# Substitutions in a nanobody against a Klenkia DUF5753 protein

The surface covered by the binder combined an extended stretch of chain rich in valine and proline with neighbouring helices and loops, where hydrophobic and acidic side chains lay close together. It belonged to a DUF5753 domain-containing protein from Klenkia, and the binder was a nanobody (VHH) of 121 residues. All structures and binding changes were computed from predicted interfaces, not measured.

Target sequence: MTAPLPAHEVHREHLAEVVPLPVRSTPVVPLALAAELTSVSDKLLWVEYLTLGGTADLERFRAHLQQPDPAAAEHEVVLEALEAVLADEDVPVRVR

Starting nanobody: QVQLVESGGGLVQAGGSLRLSCTASGYTVSTAINAWYRQAPGKERELVAAIFTNGSTNYADSVKGRFTISRDNTKNTVSLQMDSLKPEDTAVYYCNAYVYDSSGRDGESFWGQGTQVTVSS

Folding the sequences together gives this model.
Amino acid sequence: MTAPLPAHEVHREHLAEVVPLPVRSTPVVPLALAAELTSVSDKLLWVEYLTLGGTADLERFRAHLQQPDPAAAEHEVVLEALEAVLADEDVPVRVR
Amino acid sequence: QVQLVESGGGLVQAGGSLRLSCTASGYTVSTAINAWYRQAPGKERELVAAIFTNGSTNYADSVKGRFTISRDNTKNTVSLQMDSLKPEDTAVYYCNAYVYDSSGRDGESFWGQGTQVTVSS
């Protein structure tokens, strides 16, 4: 009992293997755009920042969002907080 | 040189539909983050919808389920289908693109001049 093998699937195997898929990478967005993409309030974002080890108070945190200083000690943790909340919102981006 | 030109705005009755179009030149829409923003009189500009390079989308809560962002790589356009329009949707709508440089880590934001949408009750 032999089922016929579909000959055209062998040919389709080669064609299917060469079908290009789009190169996908996680978008890199600036801090200002990331802050516009999230629906989370500044205060909730600040709570996430604190959870990740941030030490700035809310006033200093808000100031950093308005005018980022990449040399500031809080900068990297602010970026991580934005990435985390956006990932939870199904907007997976890298923030710089 | 990047340019964005909006069209499709106008006056529509509540519950109606409009389709906005943004014709892009100087970049390929699939390589950028394309977005629609809006600004009503006396209010701050707000993000309405975005479409990312990987094709995923994001919407403001106020428009979710009513608006659909899309792009057409053949025509190099970004569109916003707006259904079930409300008077609260009345605003100037701006096309925006965040266009990456050759490194893919940095980029620049570009804006159209805006198109008026007016929803009457």

Residues were numbered sequentially along each chain, not by an antibody scheme. Each design made one substitution in the template, meaning the best design up to that point.

## CDR1 and CDR3

The first design changed Ile33 to Trp in the binder's CDR1. The starting nanobody could not be placed reliably on the target, so Ile33 had no assignable contacts. The design was predicted to bind more weakly. Its placement was also uncertain, which left no structural explanation for the loss.

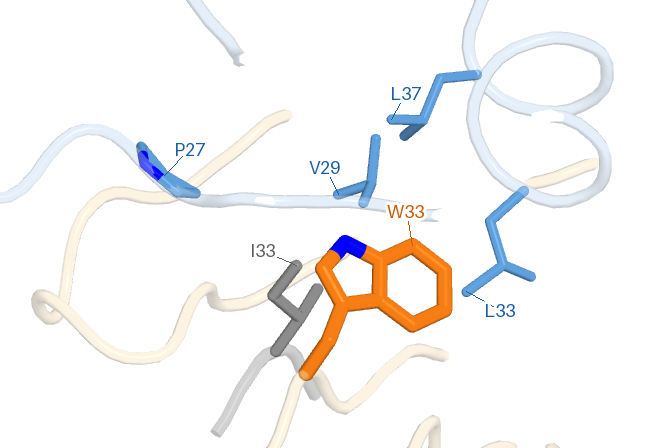
Binder Ile33 to Trp, with the old side chain in gray, the new one in orange and target Pro27, Val29, Leu33 and Leu37 in blue. Throughout, dashed lines are the polar contacts of just the one model drawn; some don't hold up in repeat predictions, and the text doesn't count them.

In CDR3, Ser103 to Thr added a methyl group to a residue whose partners were likewise unknown. Predicted binding stayed about the same. The nanobody still lacked a settled position, and the substitution was not kept.

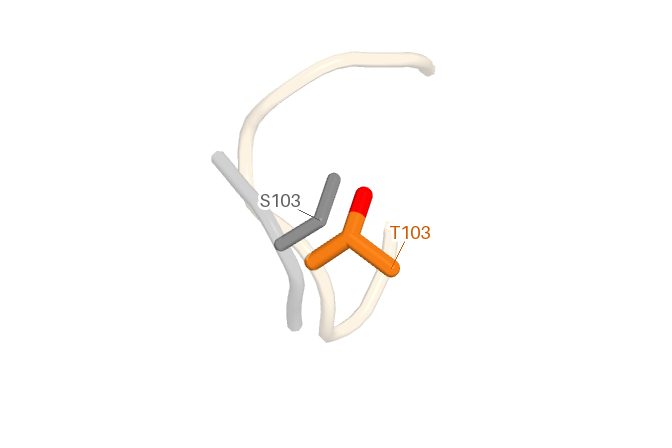
Binder Ser103 to Thr, with no target residue near enough to be drawn.

Arg105 to His replaced a long, positive CDR3 side chain, also without defined contacts, with a shorter and mostly neutral ring. This design was predicted to bind about as tightly as the template. Its binding mode remained unresolved, and Arg105 stayed.

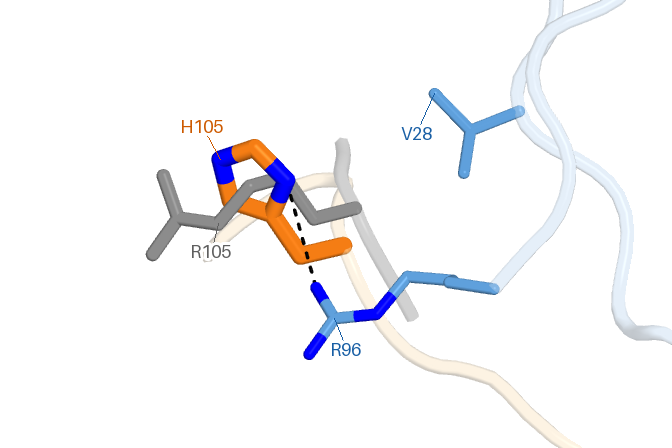
Binder Arg105 to His, with target Val28 and Arg96.

Tyr100 to Met exchanged an aromatic CDR3 residue with no established partner for a flexible, unbranched one. The design was predicted to bind more tightly and became the template. The nanobody now took a defined position, with Met100 resting against target Pro27. Methionine can bend around a proline ring and offer it a nonpolar surface, which may have suited this site better than a broad, rigid side chain.

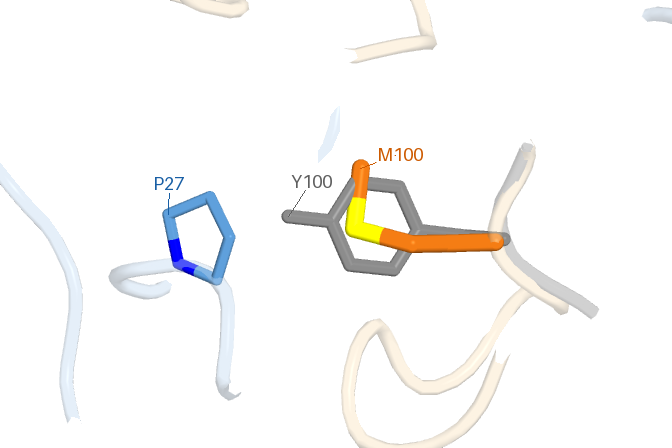
Binder Tyr100 to Met beside target Pro27, with the earlier binder superimposed on the new pose.

Tyr27 to Glu put a negative charge in the binder's CDR1, where the tyrosine had made no persistent contact with the target. The resulting nanobody was predicted to bind more weakly, and it could no longer be positioned with confidence. No lost tyrosine contact accounted for this, although the ring may have helped to support its own loop.

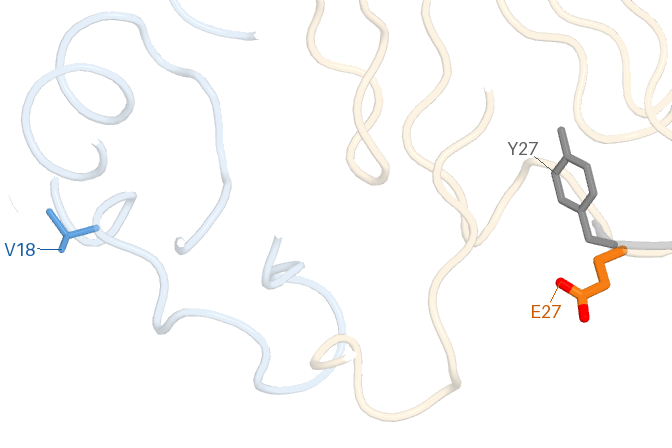
Binder Tyr27 to Glu, with target Val18.

## CDR2 and CDR3

Asn58 to Lys altered a CDR2 residue that had formed a hydrogen bond to the backbone of target Leu37. This design was predicted to bind far more tightly, and Lys58 joined Met100 in the template. The nanobody shifted, and the lysine lay against target Leu37, Glu89 and Val91, with a hydrogen bond to Ser39 and a salt bridge to Glu89. Lysine probably matched the mixed character of this patch: its hydrocarbon stem could cover nonpolar surface while its charged tip reached polar partners.

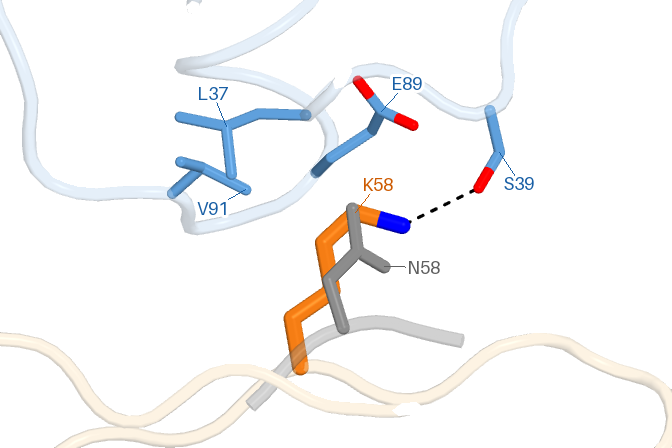
Binder Asn58 to Lys, with target Leu37, Ser39, Glu89 and Val91.

Met100 to Phe placed an aromatic ring at the CDR3 position that touched target Pro27. With it, the nanobody was predicted to bind far more weakly. Phe100 reached target Val29 as well as Pro27, but the binder moved. Its Ile33 left target Pro27, its Phe52 left target Val93, and its Ser103 lost a backbone hydrogen bond to target Ser25. The ring apparently gained local contact at the expense of the wider fit, consistent with methionine having also outperformed tyrosine.

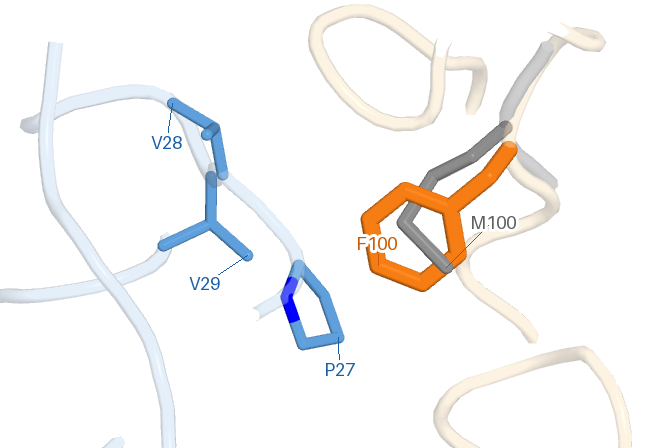
Binder Met100 to Phe, with target Pro27, Val28 and Val29.

Gly107 to Ala added a methyl group to a CDR3 residue that only grazed target Arg96. The design was predicted to bind much more weakly and had no dependable placement. Glycine permits backbone angles and close approaches that are difficult for other residues, so the loop may have needed it to hold its binding shape.

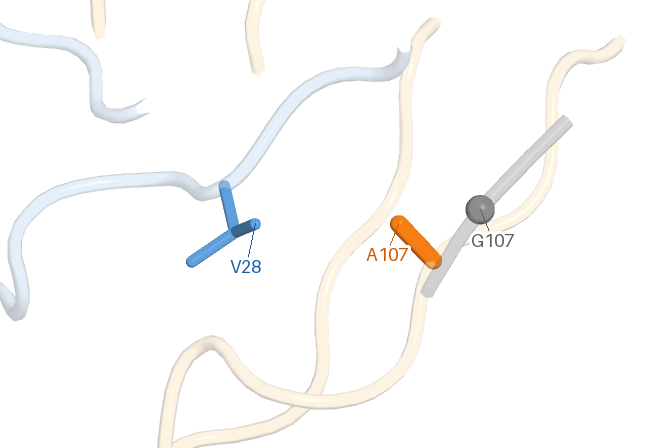
Binder Gly107 to Ala, with target Val28.

In CDR2, Phe52 to Ile replaced a ring that lay against target Leu37, Val91, Pro92 and Val93. The isoleucine design was predicted to bind more weakly. Of those partners only Val91 remained, and the nanobody changed position. Binder Ser56 gained a hydrogen bond to the backbone of target Asp90, but CDR3 lost its hydrogen bonds from Ser103 to target Ser25 and from Gly104 to target Val28, along with the contact between binder Arg105 and that valine. Isoleucine, although hydrophobic, was probably too compact to span the patch.

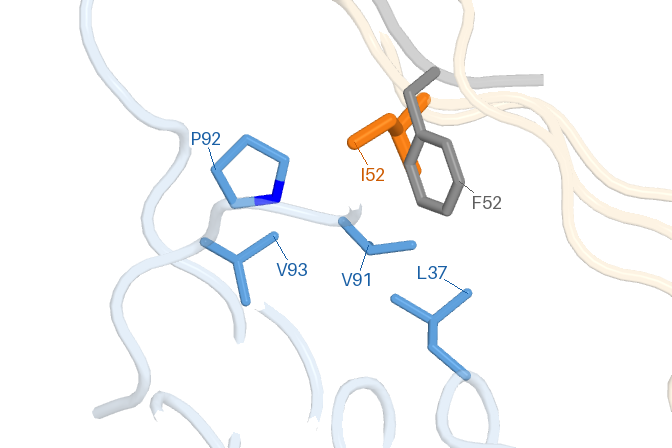
Binder Phe52 to Ile, with target Leu37, Val91, Pro92 and Val93.

## CDR1 and CDR2

Tyr27 to Trp enlarged the binder's CDR1 aromatic residue, which still had no stable partner on the target. This nanobody was predicted to bind more weakly than the template. The tryptophan found no lasting contact either, while binder Lys58 picked up target Thr38 and binder Ser103 lost its bond to target Ser25. Since both glutamate and tryptophan were unfavourable, tyrosine may have had a role in shaping CDR1, but the contacts did not establish one.

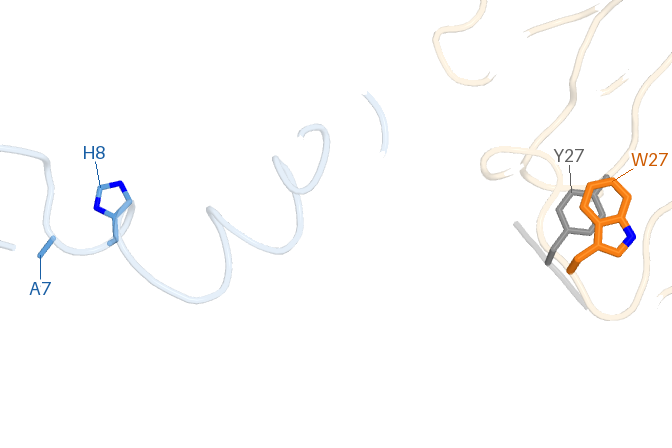
Binder Tyr27 to Trp, with target Ala7 and His8.

Asn54 to Leu swapped a polar CDR2 residue that leaned on target Pro92 for a nonpolar one of similar size. Predicted binding weakened sharply. The leucine lost the proline and merely brushed target Val23. Again binder Lys58 gained target Thr38, and the bond from binder Ser103 to target Ser25 disappeared. The flat, polar amide of asparagine may have favoured a loop shape that leucine could not maintain.

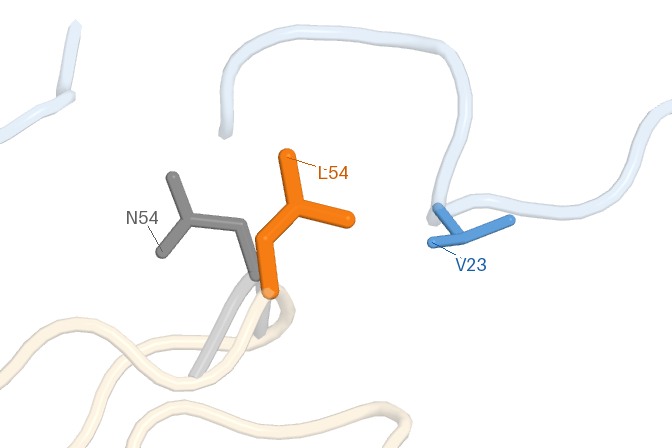
Binder Asn54 to Leu near target Val23, with the earlier binder superimposed on the new pose.

Phe52 to Tyr added a hydroxyl to the CDR2 ring covering target Leu37, Val91, Pro92 and Val93. The design was predicted to bind far more weakly. Tyrosine kept all of these partners, and binder Tyr98 even gained a hydrogen bond to the backbone of target Val28, so the contacts did not explain the result. One possibility was the cost of burying a hydroxyl in nonpolar surroundings without a hydrogen-bond partner.

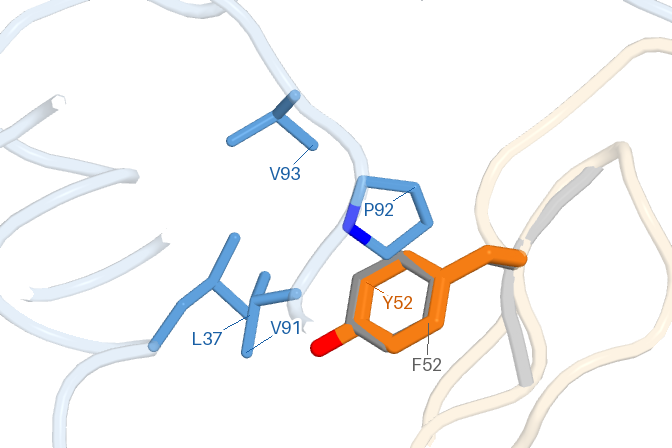
Binder Phe52 to Tyr, with target Leu37, Val91, Pro92 and Val93.

Lys58 to Thr shortened and neutralised the CDR2 side chain that touched target Leu37 and Val91 and bonded to Ser39 and Glu89. The threonine design was predicted to bind more weakly. Thr58 made only glancing contact with target Val91, the nanobody shifted, and its Ser103 lost the bond to target Ser25. Like the original asparagine, threonine presumably lacked the reach and charge to engage target Glu89.

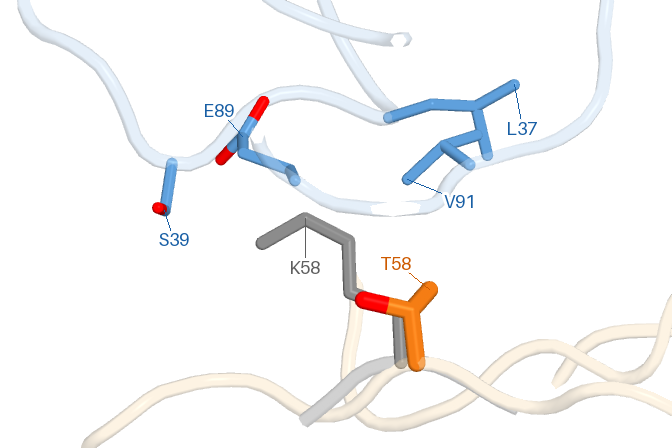
Binder Lys58 to Thr, with target Leu37, Ser39, Glu89 and Val91.

## CDR3 along the target strand, and the patch beneath CDR2

Gly104 to Asn gave a side chain to a CDR3 residue whose backbone was hydrogen-bonded to that of target Val28. The design was predicted to bind more tightly, and Asn104 was carried forward with Lys58 and Met100. The asparagine kept the backbone bond, rested on target Pro27, and formed hydrogen bonds to target Arg24 and the backbone of Ser25. These additions probably outweighed the loss of contact between binder Ile33 and target Pro27. An amide can both donate and accept hydrogen bonds, a useful property beside exposed backbone.

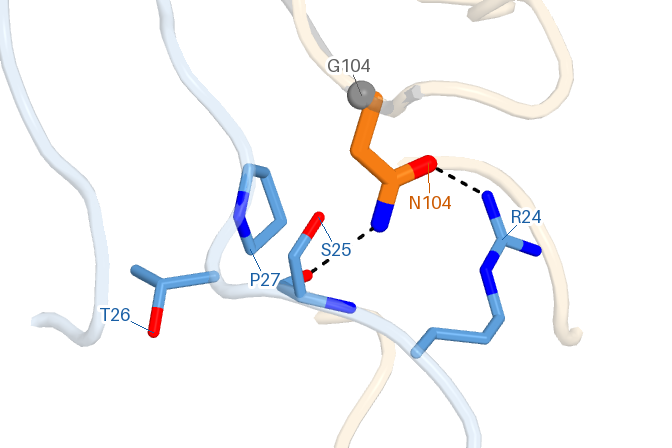
Binder Gly104 to Asn, with target Arg24, Ser25, Thr26 and Pro27.

Asp101 to Ser removed a negative charge from CDR3, at a residue in marginal contact with target Arg24. Against the new template, it was predicted to bind more weakly. Serine made no consistent target contact. Binder Asn104 and Ser103 lost their hydrogen bonds to target Arg24 and Ser25, respectively, and framework Tyr37 no longer packed against target Glu36. The aspartate may have helped to orient the arginine or to organise CDR3.

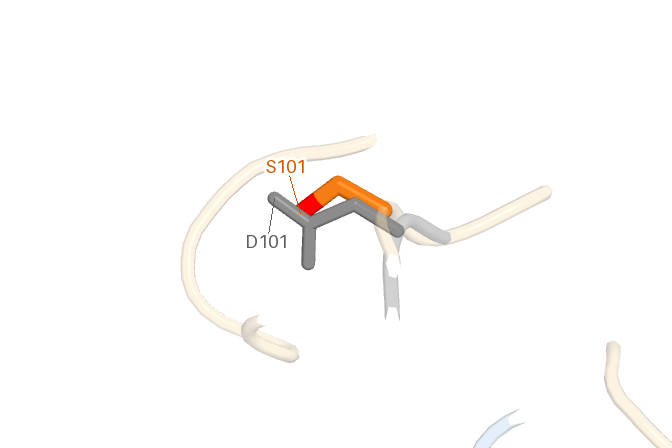
Binder Asp101 to Ser, with the earlier binder superimposed on the new pose and no target residue near enough to be drawn.

Met100 to Phe was tested in the template containing Asn104, where the methionine still lay on target Pro27. The design was predicted to bind much more weakly. The ring contacted target Pro27 and Val29, and binder Ser56 gained a hydrogen bond to the backbone of target Asp90, but binder Phe52 lost target Val93. That loss occurred in both Phe100 designs, suggesting that a ring here disturbed the seating of CDR2.

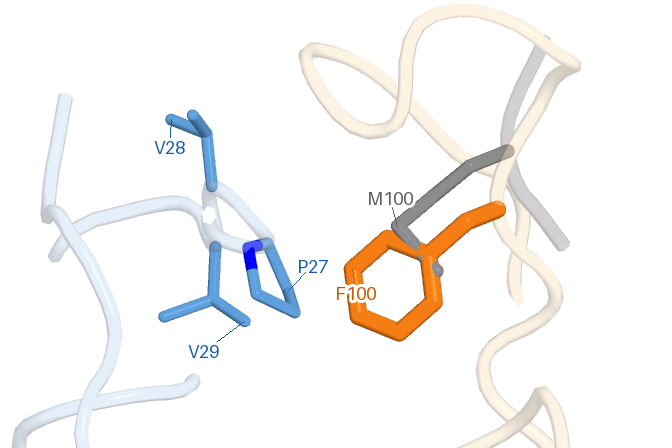
Binder Met100 to Phe, with target Pro27, Val28 and Val29.

Ser103 to Thr was also repeated, now that the backbone of this CDR3 residue formed a hydrogen bond to target Ser25. Predicted binding was essentially unchanged, and the template kept serine. Threonine made the same bond, which probably tolerated the extra methyl group because it ran through the backbone.

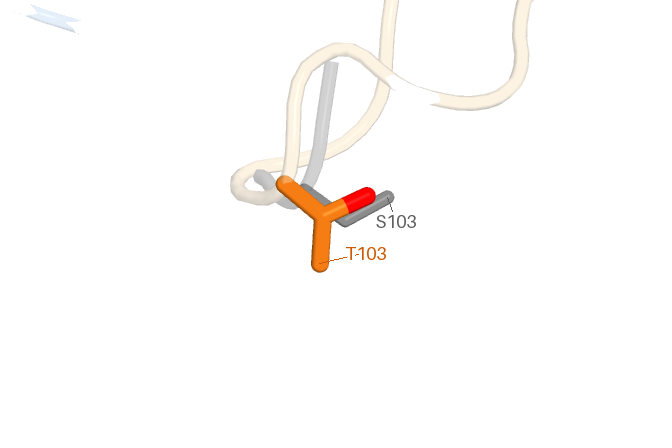
Binder Ser103 to Thr, with no target residue close enough to appear.

Phe52 to Ile was applied to the same template, whose CDR2 ring still covered target Leu37, Val91, Pro92 and Val93. This time the design was predicted to bind far more weakly. Isoleucine again retained only Val91, and binder Ser103 lost its bond to target Ser25. New hydrogen bonds, from binder Ser56 to the backbone of target Asp90 and from binder Tyr98 to target Arg96, apparently could not replace the lost hydrophobic coverage.

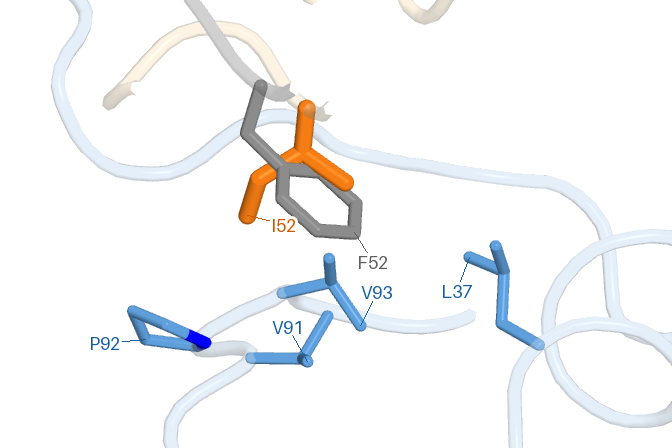
Binder Phe52 to Ile, with target Leu37, Val91, Pro92 and Val93.

## The whole interface

The best design combined Tyr100 to Met, Asn58 to Lys and Gly104 to Asn. It was predicted to bind far more tightly than the starting nanobody, and its interface was modelled with confidence.

Final nanobody: QVQLVESGGGLVQAGGSLRLSCTASGYTVSTAINAWYRQAPGKERELVAAIFTNGSTKYADSVKGRFTISRDNTKNTVSLQMDSLKPEDTAVYYCNAYVMDSSNRDGESFWGQGTQVTVSS

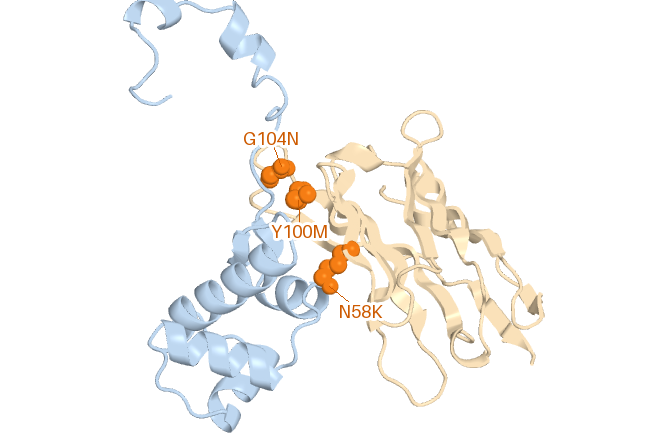
The final complex, with the target in pale blue, the binder in pale orange and the substituted side chains Lys58, Met100 and Asn104 as orange spheres.

Several binder residues contributed contacts but were never varied, so their preferences remained unknown. In the framework, Tyr37 formed a hydrogen bond and Arg45 a salt bridge with target Glu36, while Leu47 met target Leu37. In the loops, Thr31 touched target Arg24, Thr53 touched target Pro27, and Tyr98 lay across target Val29, Pro30 and Leu33.

In CDR2, the predictions favoured a nonpolar aromatic ring at position 52 to span target Leu37 and Val91 to Val93, asparagine at 54 beside target Pro92, and a long, positive side chain at 58 to reach target Glu89. In CDR3, they favoured flexible, nonpolar methionine at 100 against target Pro27, and an amide at 104 that bonded to target Arg24 and Ser25 while preserving the backbone pairing with Val28. Binder position 103 accepted either serine or threonine.

The predictions argued against tyrosine or phenylalanine at binder position 100, isoleucine or tyrosine at 52, leucine at 54, and short, neutral side chains at 58. They also favoured leaving the binder's Tyr27, Asp101 and Gly107 in place, even though these residues had little or no direct contact with the target.